Client: The target is a probable thymidylate kinase from a Thermoprotei archaeon: MSDVKGLLIALEGIDGAGNTTQARLLARWLRRLGLGVVLTKEPTKGAVGRLIRRRLRRKVRDPFLDTLLFAADRAEHVASVIDPALQRGLVVVTDRYVESSIAYQGAEGADMGWVEAVNSFAPRPDLTIVLDIHPSQALARKKGVREGFEDEDFLLRVREILKARACERGYVVVDASKEVTKVHVDVKRAAEGLVKSAFPSIKRR

The starting nanobody, numbered sequentially along its chain, is: QVQLQESGGGLVQAGGSLRLSCAASGSIADMDELTWYRQAPGKQREWVATMDKDGDTEYASSVEGRFTLSRDNAKNTVYLQMNSLKPEDTAVYYCNLLLGAALYWGQGTQVTVSS

Consultant: None of these binders has been made or tested, so every structure and binding effect here is a prediction.

Client: The first step changes the binder's glutamate 33 to aspartate, in CDR1. What happens?

Consultant: It is predicted to impair binding. Glu33 forms a salt bridge with the target's Arg31 and a hydrogen bond to the target backbone at Leu39. Aspartate keeps the bridge but loses the hydrogen bond, probably because it is one carbon shorter. The starting design remains the current lead.

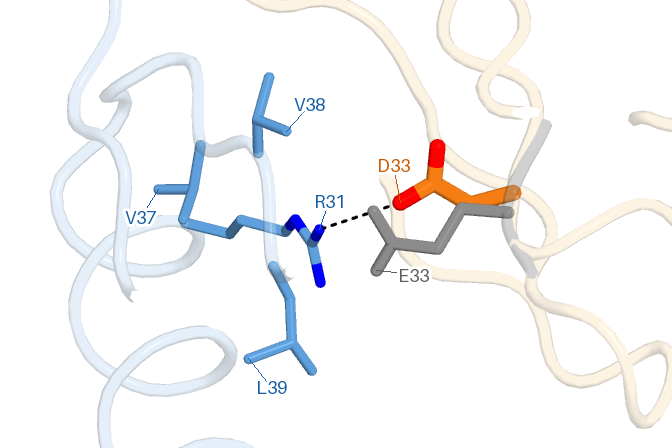
Glutamate 33 to aspartate, with the old side chain in gray, the new one in orange and target residues, including Arg31 and Leu39, in blue. Here and below, any dashes link polar atoms that lie close in one sampled model; the text follows the consensus of the predictions, so the two can differ.

Client: What about leucine 98 to isoleucine, in CDR3?

Consultant: That ranks lower than the current lead. Leu98 rests against the target's Val81, in a helix, whereas isoleucine meets Val38, in a strand. The binder also loses the Glu33 hydrogen bond and the contact between its Leu103 and target Ala85. Moving the side-chain branch seems to disturb the surrounding fit.

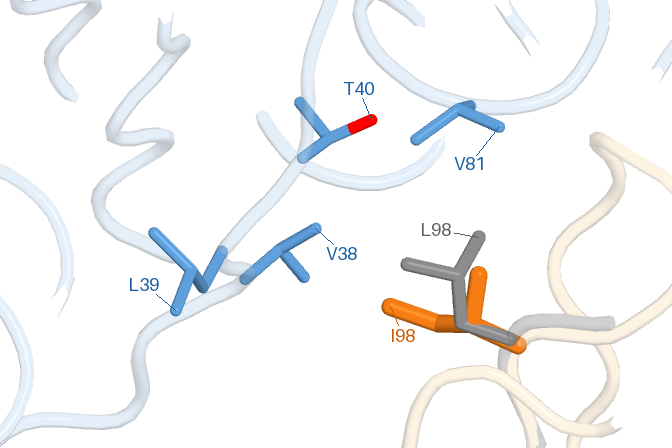
Leucine 98 to isoleucine, beside target Val38, Leu39, Thr40 and Val81.

Client: And aspartate 30 to serine, in CDR1?

Consultant: Predicted binding is essentially unchanged, and the mutation is not kept. Asp30 makes a backbone hydrogen bond with the target's loop residue Lys45, which serine only grazes. Neither that bond nor the negative charge appears essential.

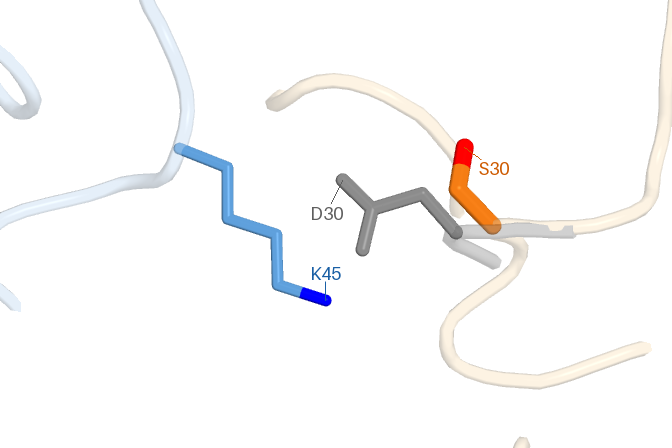
Aspartate 30 to serine, near target Lys45.

Client: Suppose leucine 98 to isoleucine comes with alanine 102 to valine, both in CDR3?

Consultant: The pair ranks far lower, and the binder can no longer be placed reliably on the target. Ala102 only brushes the target's Ser80 and Val81. Valine might crowd that helix and compound the cost of isoleucine, but there are no new contacts to confirm it.

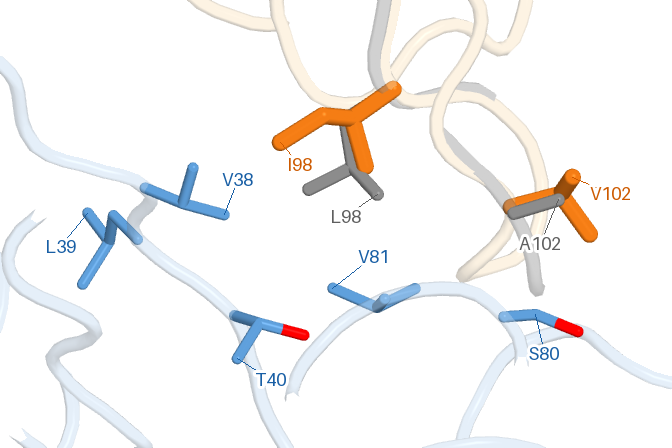
Leucine 98 to isoleucine and alanine 102 to valine, laid onto the earlier design's pose near target Val38, Ser80 and Val81.

Client: How does aspartate 32 to phenylalanine fare, in CDR1?

Consultant: It is predicted to impair binding severely, leaving no trustworthy arrangement of the complex. Asp32 lies against the target's Lys45 and forms a salt bridge with it. A bulky, uncharged ring cannot supply that pairing, which likely explains the loss.

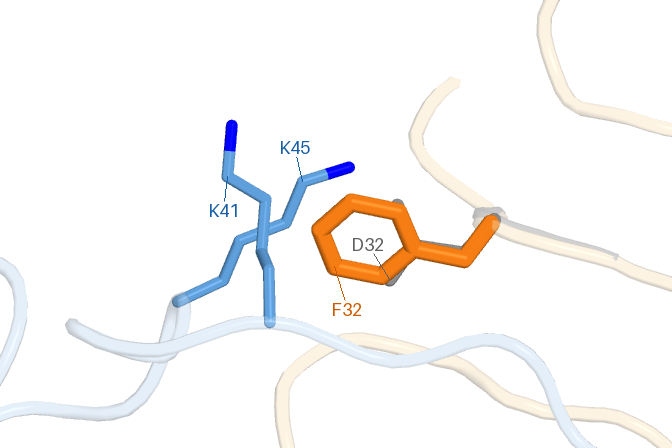
Aspartate 32 to phenylalanine, superimposed on the earlier pose beside target Lys41 and Lys45.

Client: The next step pairs glutamate 58 to aspartate with tyrosine 59 to aspartate, in CDR2. What follows?

Consultant: Together they are predicted to improve binding, and this becomes the current lead. Glu58 packs against the target's Arg28 and pairs with its charge; Asp58 bridges to both Arg28 and Arg32 on that helix. Position 59 hardly reaches Arg32 before or after, and the binder's Glu33 loses its hydrogen bond. Extra negative charge plausibly suits these arginines, though neither mutation can be credited alone.

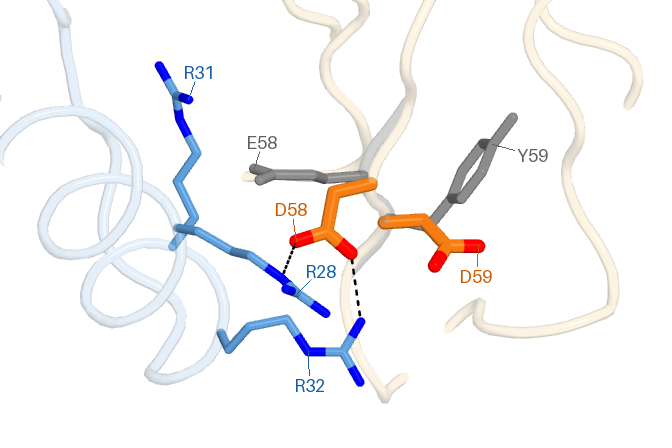
Glutamate 58 to aspartate and tyrosine 59 to aspartate, with target Arg28, Arg31 and Arg32.

Client: What of aspartate 30 to histidine, plus leucine 103 to asparagine in CDR3?

Consultant: That ranks far below the current lead, with no dependable binding position. Leu103 sits against the target's Val38, Val81 and Ala85, and shares a backbone hydrogen bond with target Ser80. Polar asparagine would suit this hydrophobic patch poorly, although the histidine may also contribute.

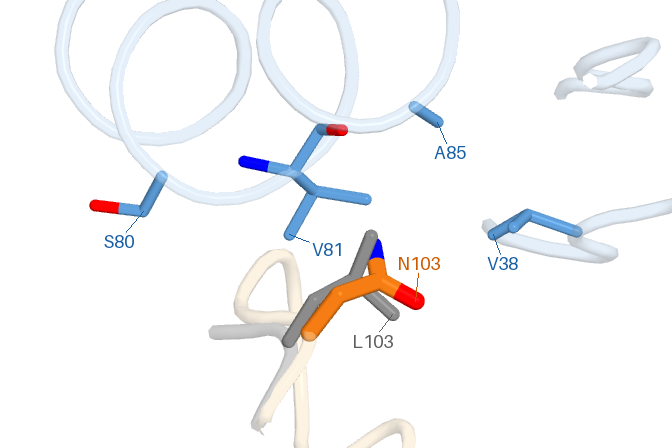
Leucine 103 to asparagine, overlaid on the earlier pose with target Val38, Ser80, Val81 and Ala85.

Client: And aspartate 54 to glutamate in CDR2, with leucine 103 to valine?

Consultant: This combination is predicted to impair binding greatly, and where the binder sits becomes uncertain. Asp54 has no consistent target contact in the current lead, so suspicion falls on shortening Leu103, but this step cannot separate the two.

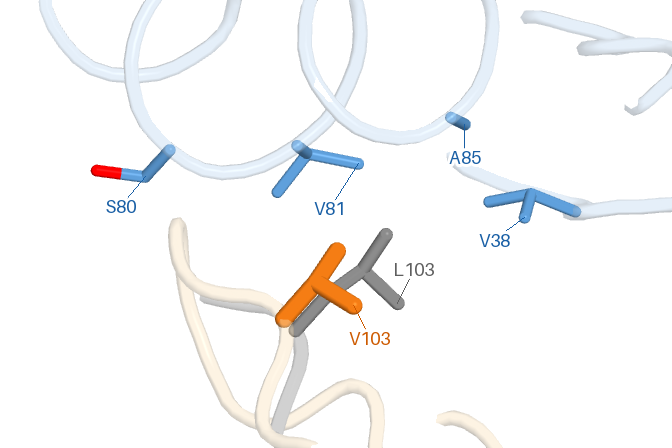
Leucine 103 to valine, facing target Val38, Ser80, Val81 and Ala85.

Client: What does alanine 102 to glycine do?

Consultant: It ranks higher and joins Asp58 and Asp59 in the current lead. Both residues merely skim the target's Ser80 and Val81, so local contacts don't explain the gain. Elsewhere, the binder's Glu33 regains its bond to target Leu39, and Asp58 settles against target Arg28. A more flexible loop may permit these adjustments.

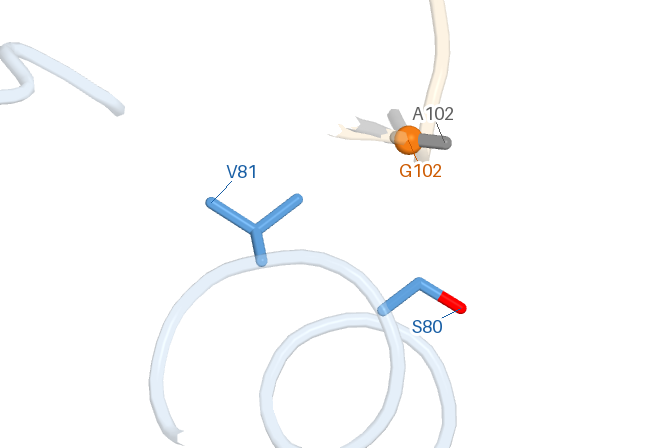
Alanine 102 to glycine, next to target Ser80 and Val81.

Client: How about aspartate 30 to glycine?

Consultant: The design ranks lower. The backbone hydrogen bond with target Lys45 survives, so the contacts offer no explanation. Glycine may make CDR1 too mobile.

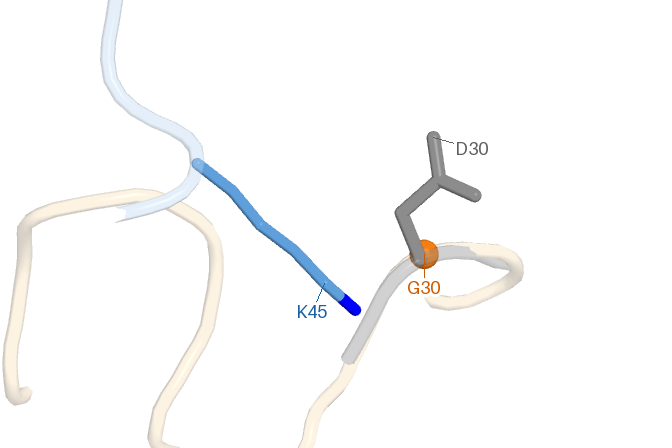
Aspartate 30 to glycine, with target Lys45.

Client: And leucine 103 to valine by itself?

Consultant: It is predicted to impair binding sharply, with no reliable docked structure, so this mutation is damaging even without a change at position 54. Valine is still hydrophobic, but it is probably too short to cover the target's Val38, Val81 and Ala85 as leucine does.

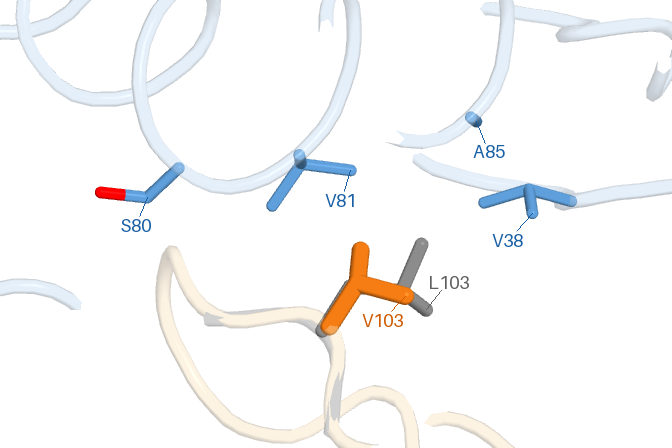
Leucine 103 to valine, placed on the earlier pose against target Val38, Ser80, Val81 and Ala85.

Client: What comes of aspartate 59 to glycine?

Consultant: This one ranks below the current lead. Either residue has only marginal contact with target Arg32, but the binder's Glu33 loses its hydrogen bond. Removing a negative charge near the arginines, or loosening the backbone, could be responsible; the direct contacts don't say.

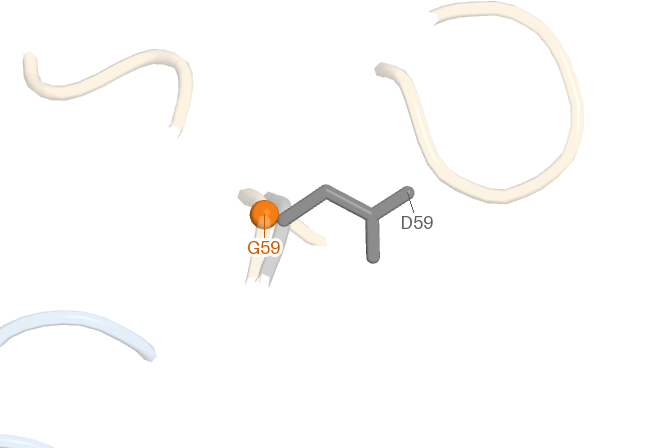
Aspartate 59 to glycine, with no target residue close enough to be drawn.

Client: What if the mutation is aspartate 30 to tryptophan?

Consultant: It ranks far lower, and the modelled complex has no settled geometry. Aspartate's backbone bond holds this position close to target Lys45, and such a large ring may not fit without displacing CDR1.

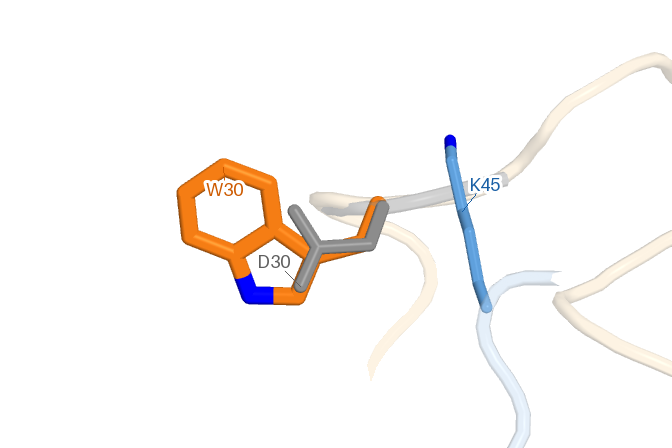
Aspartate 30 to tryptophan, laid onto the earlier pose near target Lys45.

Client: How do aspartate 54 to glutamate and leucine 98 to phenylalanine do together?

Consultant: They are predicted to impair binding heavily, and no convincing placement emerges. In the current lead, Asp54 now forms a salt bridge with target Arg24, while Leu98 nestles against target Thr40 and Val81. A longer acid could misalign the bridge, or the ring could overfill leucine's space. Either or both may be at fault.

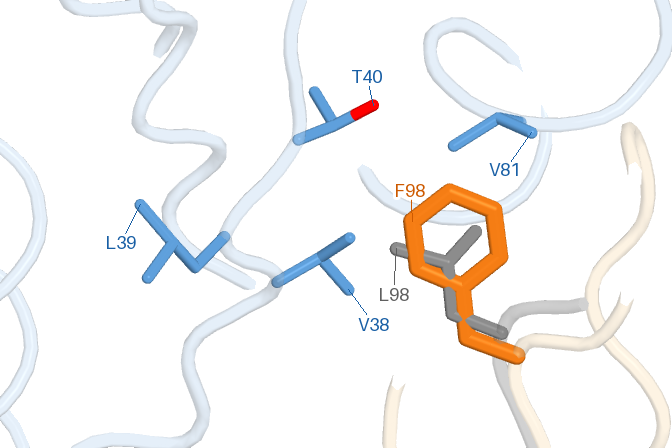
Leucine 98 to phenylalanine, among target Val38, Leu39, Thr40 and Val81.

Client: And lysine 53 to glutamate, in CDR2?

Consultant: That is predicted to improve binding greatly, and it is carried into the current lead. Lys53 holds a positive charge close to the target's Arg24. Glutamate instead forms salt bridges with the target's Arg24, Lys41 and Lys45. Turning repulsion into attraction likely accounts for the gain, which comes despite the binder's Glu33 losing its hydrogen bond.

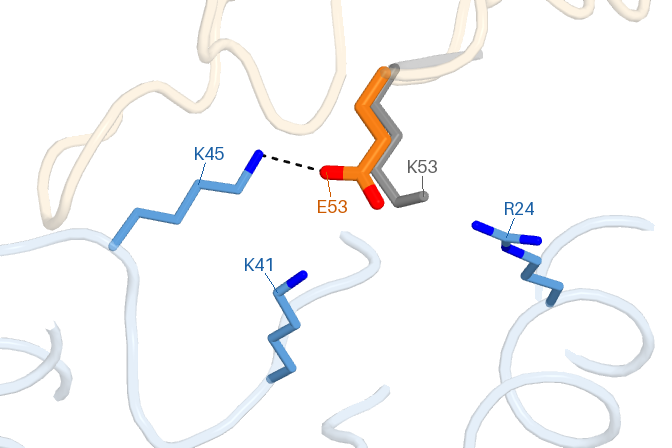
Lysine 53 to glutamate, with target Arg24, Lys41 and Lys45.

Client: What is the effect of leucine 98 to glycine?

Consultant: The variant ranks far lower. Without a side chain, position 98 gives up its packing against target Thr40 and Val81 and keeps no stable contact, presumably leaving a gap. The binder's Glu33 recovers its hydrogen bond, but that does not compensate.

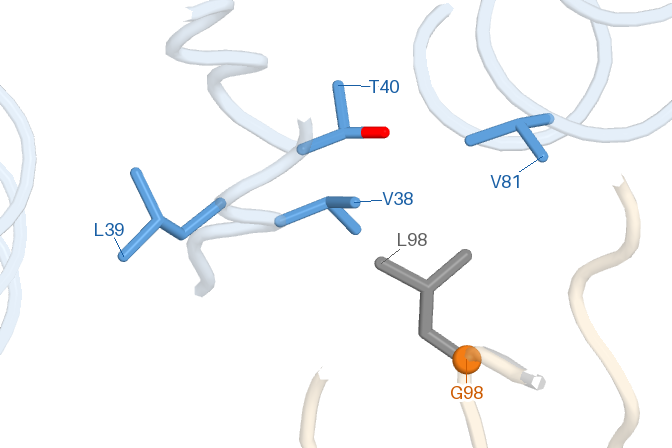
Leucine 98 to glycine, opposite target Val38, Leu39, Thr40 and Val81.

Client: And glycine 102 to alanine, restoring the original residue?

Consultant: It ranks about level, so the current lead keeps glycine. Contact with target Ser80 and Val81 stays faint. The binder's Ala101 gains packing against target Thr44, while Leu103 loses its contact with target Val81, and these may offset each other. Glycine's earlier advantage seems to depend on the rest of the sequence.

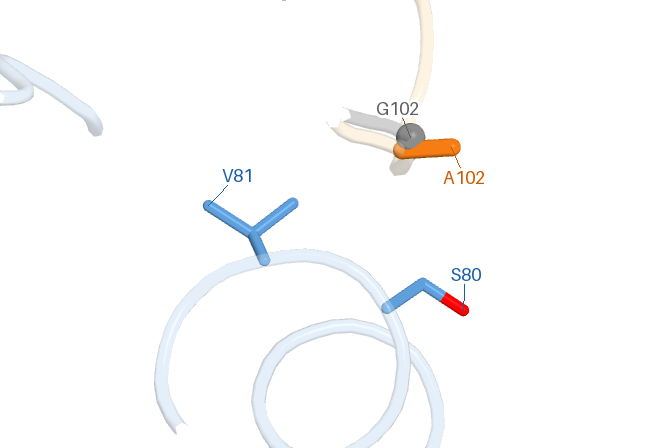
Glycine 102 to alanine, beside target Ser80 and Val81.

Client: Which design comes out best overall?

Consultant: The one combining lysine 53 to glutamate, glutamate 58 to aspartate, tyrosine 59 to aspartate and alanine 102 to glycine. It ranks far higher than the start, and its interface is predicted with confidence.

Its sequence is: QVQLQESGGGLVQAGGSLRLSCAASGSIADMDELTWYRQAPGKQREWVATMDEDGDTDDASSVEGRFTLSRDNAKNTVYLQMNSLKPEDTAVYYCNLLLGAGLYWGQGTQVTVSS

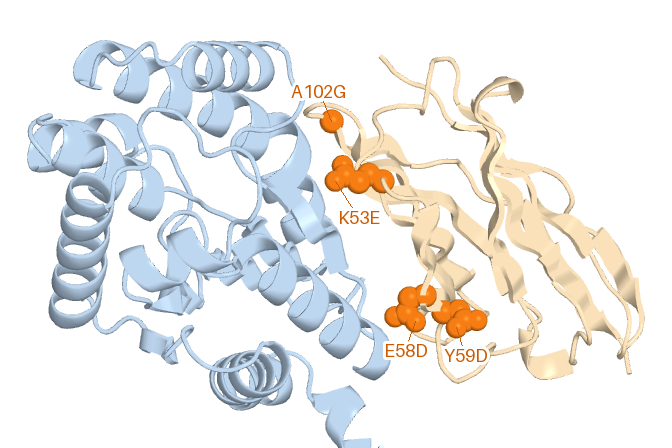
The whole final complex, with the target pale blue, the binder pale orange and the side chains that differ from the start as orange spheres.

Client: So what does this target want from a binder?

Consultant: The predictions favor acidic side chains facing its arginines and lysines. The clearest case is the binder's Glu53, which meets target Arg24, Lys41 and Lys45. The binder's Asp32 also pairs with target Lys45, Glu33 with Arg31, Asp54 with Arg24, and Asp58 with Arg28 and Arg32.

They also favor leucine at binder positions 98 and 103, covering the largely hydrophobic patch of target Val38, Thr40, Val81 and Ala85. Shape appears to matter there, since even isoleucine at 98 and valine at 103 rank lower. The binder's framework adds modelled packing that no step probes, with Tyr37 and Trp105 against target Leu90 and Trp47 against target Arg31.

On the binder, the predictions argue against lysine at 53, large rings at 30 or 32, a shorter acid at 33, and glycine at 30, 59 or 98. They favor keeping position 30 small and polar, as aspartate or serine, and position 102 as small as glycine or alanine.